User: The target is a bacterial DUF86 domain-containing protein.

Target sequence: MGQPEDRVLLLDMLDHARRAVQAVSGRNRADLDTDAVLAAALERFIEVLGEAAGKVSEATRSEAPAIPWLGIIGMRNRLVHGYASVDHDIVWDVVTRDLPALLTELEHLLKA

Starting minibinder sequence: EEEEEEEEEEEELEEEVAALLAVLDELREEYKELAAELEEAEEGGGDEAELESFRAQMETIEEDIHEVKQQIGELIEALFRIQQ

Predicted starting complex, target first:
Amino acid sequence: MGQPEDRVLLLDMLDHARRAVQAVSGRNRADLDTDAVLAAALERFIEVLGEAAGKVSEATRSEAPAIPWLGIIGMRNRLVHGYASVDHDIVWDVVTRDLPALLTELEHLLKA
Amino acid sequence: EEEEEEEEEEEELEEEVAALLAVLDELREEYKELAAELEEAEEGGGDEAELESFRAQMETIEEDIHEVKQQIGELIEALFRIQQ
């Protein structure tokens, strides 16, 4: 691991990815349209995850090439359509399709 | 006693998050309205001072949206710490 700050950032990524995946446990896509707090929480966790990823050094990113760093960093821009809306389909796909694999990779990287 | 205190704090945070989400919704609607007015004024050859006034109002709302989203995010972090 390149710098001490990178470990803190990776732990922050792991924490927020875990919270997002746990929050949708037992839920379905329609819940994002009816539970405003859930939808806001998932957006927040994804945003913090992407911000932390953007700060991770290039050296550390190179040690974990299985993690899709550019996709994670750019993920916030995919969720938001200007200042007026958030795309709940993309939020749902990120949390249910992308984050579980990311958790596994982060756990592996942090144990090394 | 401890259960009751945690449950009361959770309810207060959820209410506060919900209230801020309503504020955010109002800001987003106002932003959409101004954006439509700016677009119409630009197409109609509007006075430059009028166009700049719309842009300044939109910038103010953009700042307000960012601030409200940060407040919501902080409350969400606190709320999810209580729940787990």

Expert: Every structure and binding effect described here is a computed prediction, not a measurement.

User: The first step makes the binder substitutions Q70K and E77H in helix 2. Gln70 grazes the target's Arg44 and Glu47, while Glu77 hydrogen-bonds to its His16 and forms salt bridges with its Arg19 and Arg44. What's the effect on binding?

Expert: Negative, and strongly so in the prediction. No reliable bound arrangement emerges. Removing an acid from beside two arginines is a plausible cause, though the substitutions aren't tested separately.

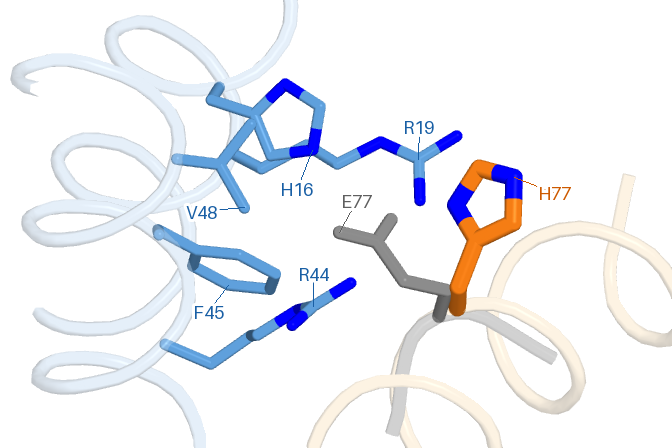
E77H, overlaid on the starting pose near target His16, Arg19 and Arg44, with the old side chain gray, the new one orange and target residues blue. The close-ups each come from a single predicted structure, whose polar contacts are dashed; the text follows the consensus of the predictions, so the two can differ.

User: Can E77L with F80I be regarded as beneficial? This replaces the same glutamate, along with Phe80, which rests against target Ala41 and Phe45.

Expert: No, it is predicted to be very detrimental, and the binder can't be placed with confidence. Leucine cannot form salt bridges and isoleucine offers less surface than an aromatic ring, so either could contribute.

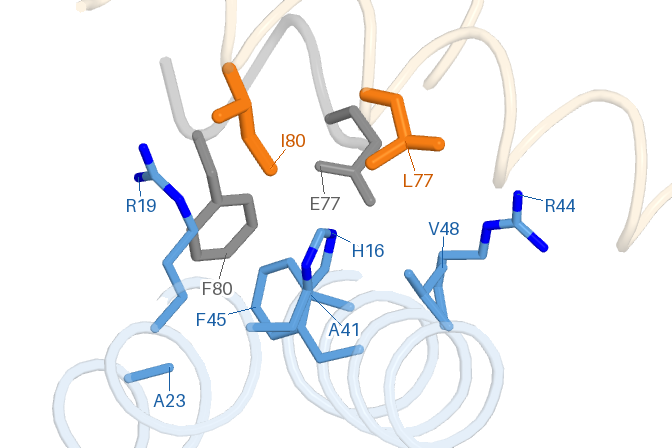
E77L and F80I among target His16, Arg19, Ala41, Arg44 and Phe45.

User: Would you keep or drop E77D, which shortens the acid that reaches target His16, Arg19 and Arg44?

Expert: Either way; predicted binding hardly shifts, so the template, the best design so far, stays. Asp77 retains only the salt bridge to target Arg44. That suggests a negative charge near this arginine matters more than the reach to the other two partners.

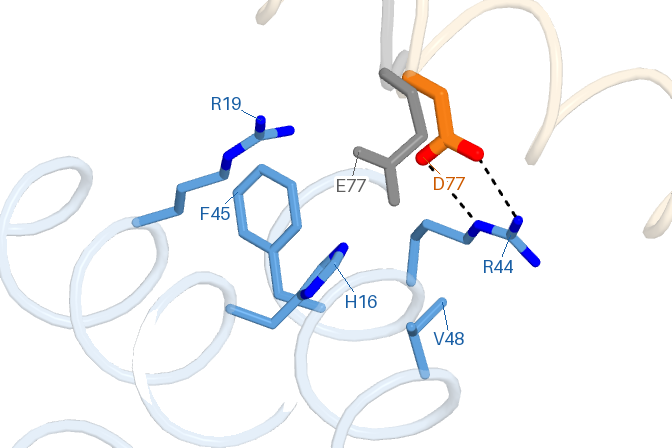
E77D beside target His16, Arg19 and Arg44.

User: What's the effect of Q70N with G73W? In helix 2, Gln70 and Gly73 both brush target Arg44, and Gln70 also grazes target Glu47.

Expert: Strongly negative, as computed, with no dependable pose. Tryptophan may be too bulky where the helix passes target Arg44, but its effect can't be separated from the asparagine's.

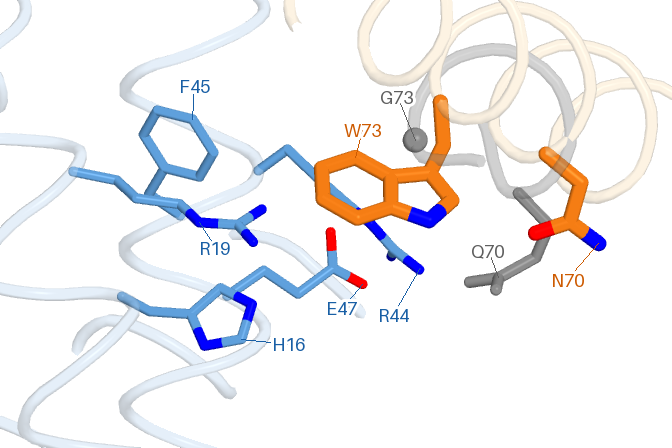
G73W and Q70N near target Arg44, Phe45 and Glu47.

User: Is R28Y with I65F beneficial? Arg28, in helix 1, hydrogen-bonds to the backbone of target Tyr83 and touches target Ala84. Ile65, in helix 2, lies against that same tyrosine.

Expert: No, it is predicted to be detrimental. Both new rings contact target Tyr83, but the backbone hydrogen bond goes, as does the salt bridge from binder Lys69 to target Glu43. Aromatic packing and a new hydrogen bond from binder Glu62 to the tyrosine apparently don't compensate.

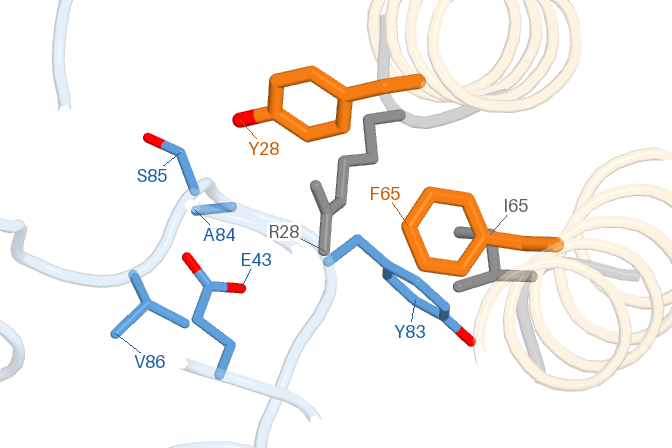
R28Y and I65F near target Glu43, Tyr83 and Ala84.

User: Would you keep R28I with E77Q? Arg28 meets the target's loop at Tyr83 and Ala84, and Glu77 meets its histidine and arginine pair.

Expert: Drop it; predicted binding suffers badly, and no convincing complex forms. Glutamine has roughly glutamate's shape without its charge, which again hints at a need for the acid, though losing binder Arg28 may also matter.

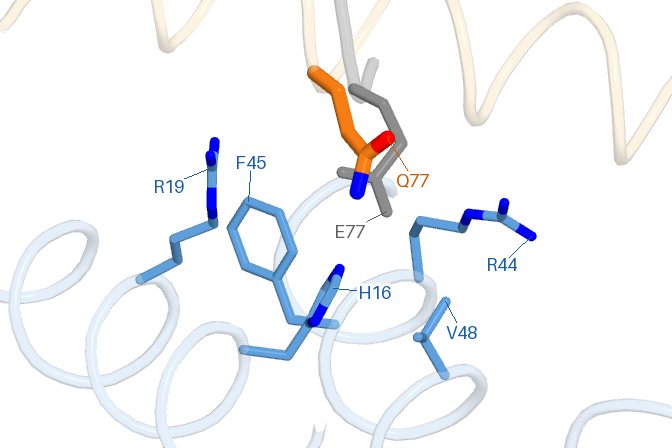
E77Q beside target His16, Arg19 and Arg44.

User: What's the effect of Y31R with E74K? Tyr31, in helix 1, leans on target Tyr83, and Glu74, in helix 2, just reaches target Arg44.

Expert: Negative, in the prediction. Arg31 only skims target Tyr83, binder Glu62 and Ile65 lose their hold on that ring, and Lys74 finds no lasting partner. The cluster around the tyrosine seems to loosen, although the charge reversal near target Arg44 could also hurt.

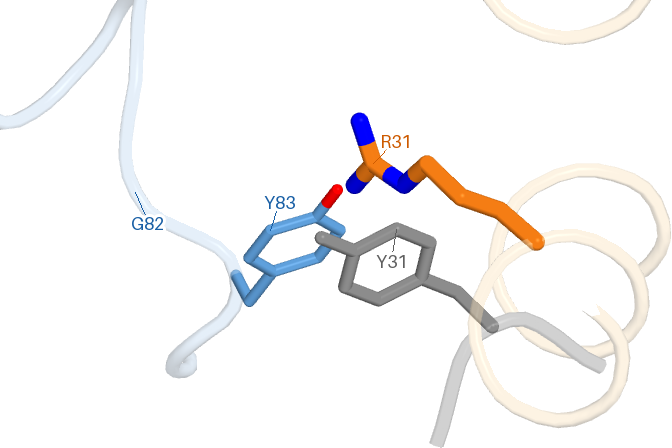
Y31R next to target Gly82 and Tyr83.

User: Can L21E with R28K be regarded as beneficial? Both are in helix 1, where Leu21 covers target Ala36, Val37 and Ala40, and Arg28 bonds to the target loop's backbone.

Expert: No, it is detrimental by a large predicted margin. There is no trustworthy pose to interpret. Glutamate may suit that nonpolar patch poorly, or lysine may fail to reproduce arginine's hydrogen bonding.

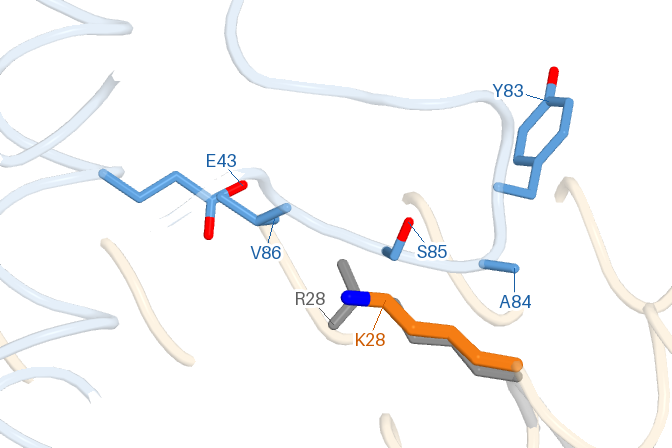
R28K, overlaid on the template's pose near target Glu43, Tyr83 and Ala84.

User: Would you keep or drop L21K alone, replacing that leucine over target Ala36, Val37 and Ala40?

Expert: Keep it; predicted binding improves, and this becomes the template. Lys21 still lies on both alanines, probably through its long hydrocarbon stem. Binder Glu14 now touches target Val37, and binder Arg28 gains a salt bridge to target Glu43. The benefit may come from helix 1 settling differently, since the lysine itself forms no salt bridge with the target.

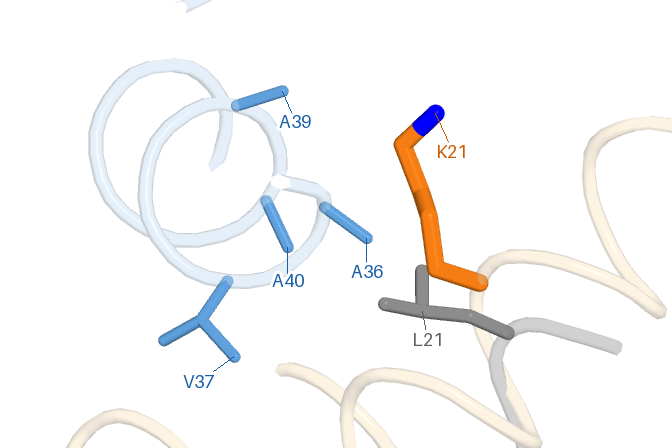
L21K by target Ala36, Val37 and Ala40.

User: What's the effect of E62L? Glu62, in helix 2, sits against target Tyr83.

Expert: Negative, as modelled. Leu62 touches the same ring, and binder Arg28 and Ile65 even gain contacts with target Gly82, so the contacts don't explain the decline.

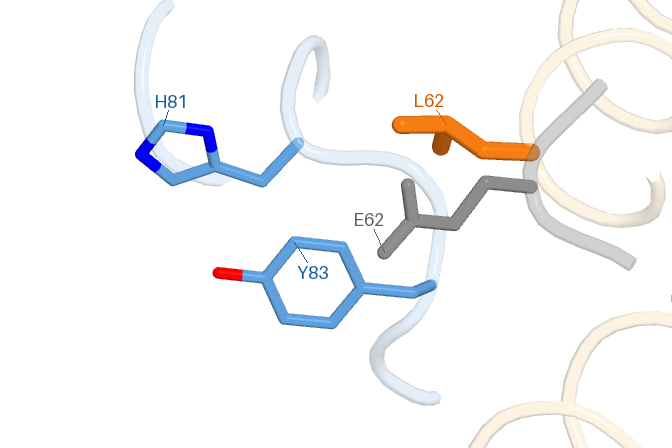
E62L near target His81 and Tyr83.

User: Is I76V with R81D beneficial? In helix 2, Ile76 contacts target Ala40, Ala41, Arg44 and Phe45. Arg81 has no stable partner in the template, though it lies near target Arg19 in the starting design.

Expert: Yes, it is predicted to be beneficial, and both substitutions join Lys21 in the template. Asp81 forms a salt bridge with target Arg19, while Val76 keeps all of isoleucine's partners except Ala40. Pairing the target's positive charge is an appealing explanation, but the smaller valine may also fit better.

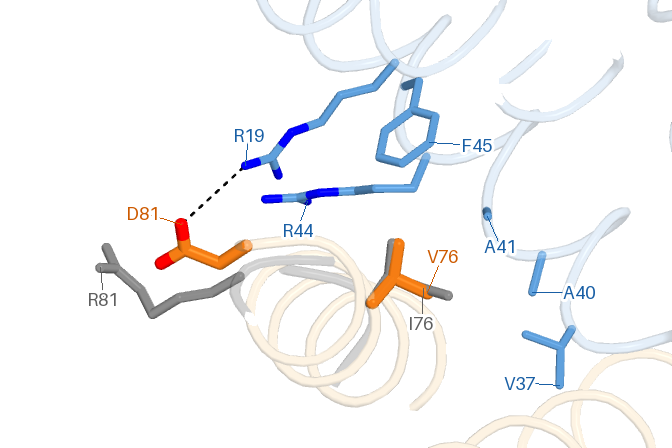
I76V and R81D among target Arg19, Ala41, Arg44 and Phe45.

User: Would you keep A18Y? Ala18, in helix 1, makes only glancing contact with target Ala36 and Val37.

Expert: Drop it; computed binding suffers. Tyr18 presses against both residues, but binder Arg28 loses its salt bridge to target Glu43, and binder Lys21 and Val76 lose target Ala40 and Phe45, respectively. The large ring may nudge the binder away from more useful contacts.

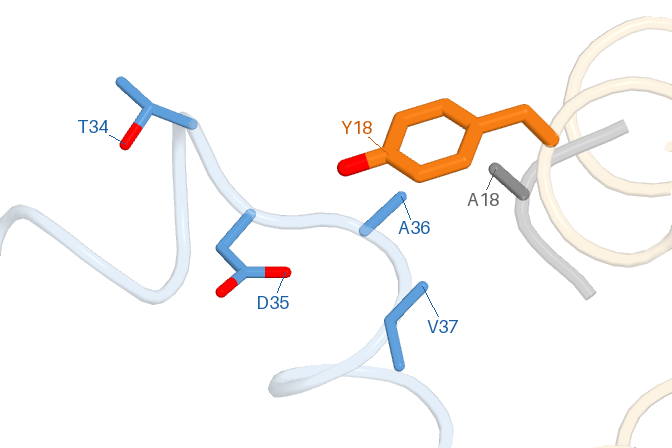
A18Y beside target Asp35, Ala36 and Val37.

User: What's the effect of Q70E with Q83R? Neither of these helix 2 glutamines touches the target consistently in the template.

Expert: Positive, by prediction, so both enter the template. Binder Glu70 still has no regular partner, and binder Arg83 merely brushes target Val37. Direct contacts offer little explanation, and neither substitution can be credited alone.

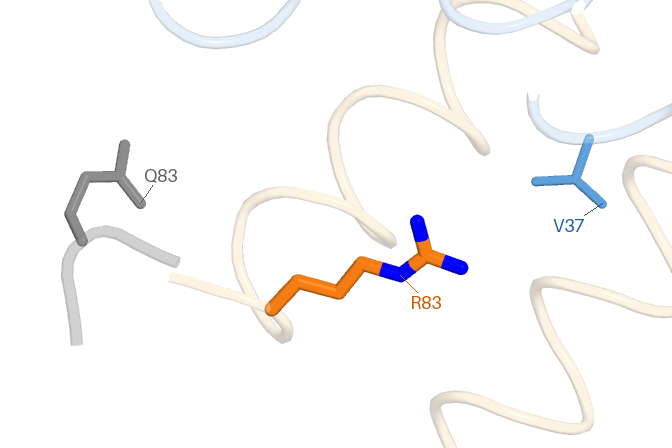
Q83R near target Val37, with the previous binder overlaid on the new pose.

User: Can K69R with F80Y be regarded as beneficial? In helix 2, Lys69 now forms salt bridges with target Glu43 and Glu47, and Phe80 nestles among target Arg19, Ala23, Ala41 and Phe45.

Expert: No, it is expected to be detrimental. Arg69 keeps target Glu47 and bonds to the backbone of target Leu79, but gives up Glu43. Tyr80 keeps the nonpolar partners but loses target Arg19. The missing salt bridge or a hydroxyl in a largely nonpolar site could be responsible.

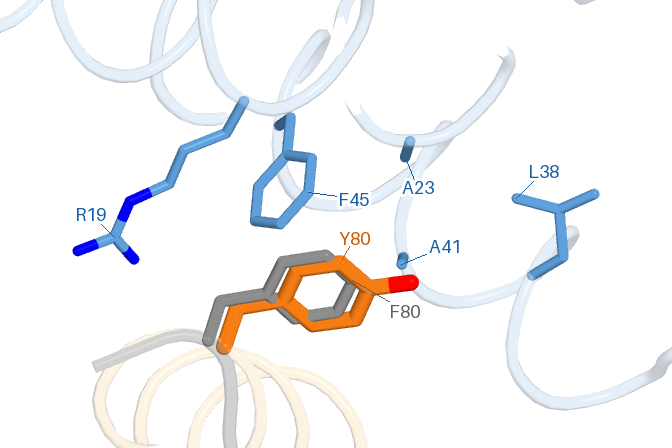
F80Y among target Arg19, Ala23, Ala41 and Phe45.

User: Would you keep R28Y with F80V? Arg28 pairs with target Glu43 and touches target Ala84, while Phe80 fills the site just described.

Expert: Drop it; predicted binding suffers greatly. Tyr28 lies along target Tyr83, Ala84 and Ser85 without the salt bridge, and Val80 reaches only target Phe45. Binder Lys21 also leaves both its alanines, and binder Lys69 loses target Glu47. Weakening two separate anchors probably unsettles the whole interface.

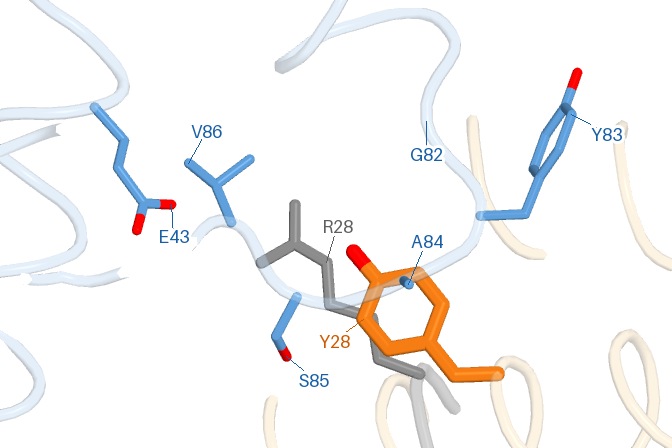
R28Y near target Glu43, Tyr83, Ala84 and Ser85.

User: What's the effect of D81Q? Asp81 has a salt bridge to target Arg19.

Expert: Neutral, as computed, so the template keeps Asp81. Gln81 hydrogen-bonds to the same arginine, suggesting that a polar partner is enough here even without a negative charge.

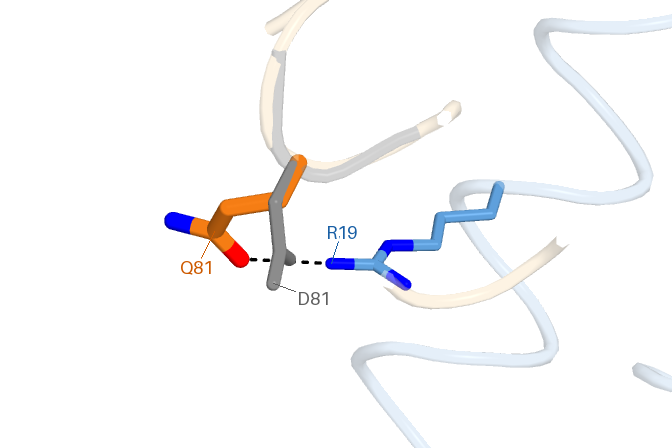
D81Q next to target Arg19.

User: Is E77I beneficial? Glu77 still engages target His16, Arg19 and Arg44.

Expert: No, it is predicted to be highly detrimental. Ile77 touches target Phe45 but loses the hydrogen bond and both salt bridges. Binder Glu70 picks up target Arg44, apparently without making up the loss. Set beside the tolerated aspartate, this single substitution is the clearest sign that position 77 needs an acid.

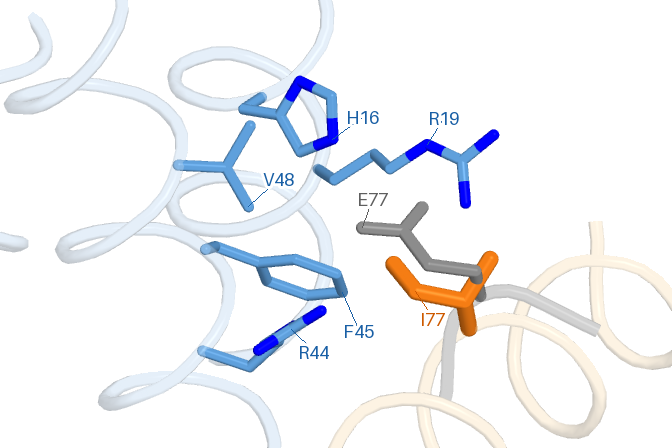
E77I among target His16, Arg19, Arg44 and Phe45.

User: Which design is best overall?

Expert: The template carrying L21K, Q70E, I76V, R81D and Q83R. It is predicted to bind far better than the start, with a confidently modelled interface.

Final sequence: EEEEEEEEEEEELEEEVAALKAVLDELREEYKELAAELEEAEEGGGDEAELESFRAQMETIEEDIHEVKEQIGELVEALFDIRQ

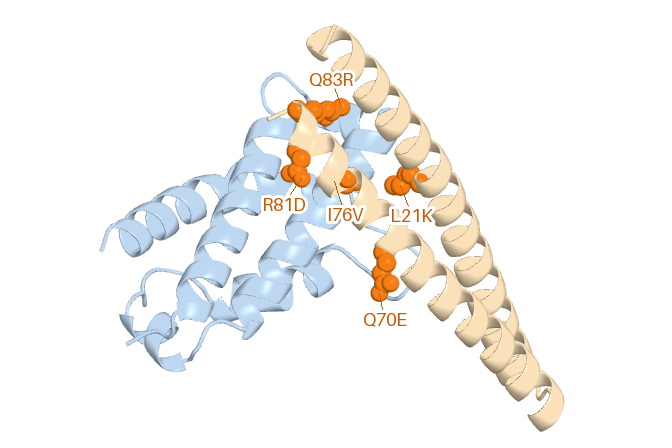
The final complex, with the target pale blue, the binder pale orange and side chains that differ from the start as orange spheres.

User: What does this target want from a binder?

Expert: The predictions favor an acid at binder position 77, facing target His16, Arg19 and Arg44, with aspartate or glutamine at 81 as a further partner for Arg19. Beside these, they favor Val76 and Phe80 on the nonpolar surface around target Ala41 and Phe45.

Binder Arg28 and Lys69 supply positive charge for target Glu43, with the lysine also reaching Glu47. Binder Tyr31, Glu62 and Ile65 surround target Tyr83, and lysine does better than leucine at 21, over target Ala36 and Ala40.

The predictions argue against removing the acid at 77, or placing tyrosine at 18 or leucine at 62. Tryptophan at 73, glutamate at 21 and replacements for Arg28, Tyr31, Lys69 or Phe80 also look risky, though that evidence comes only from paired substitutions.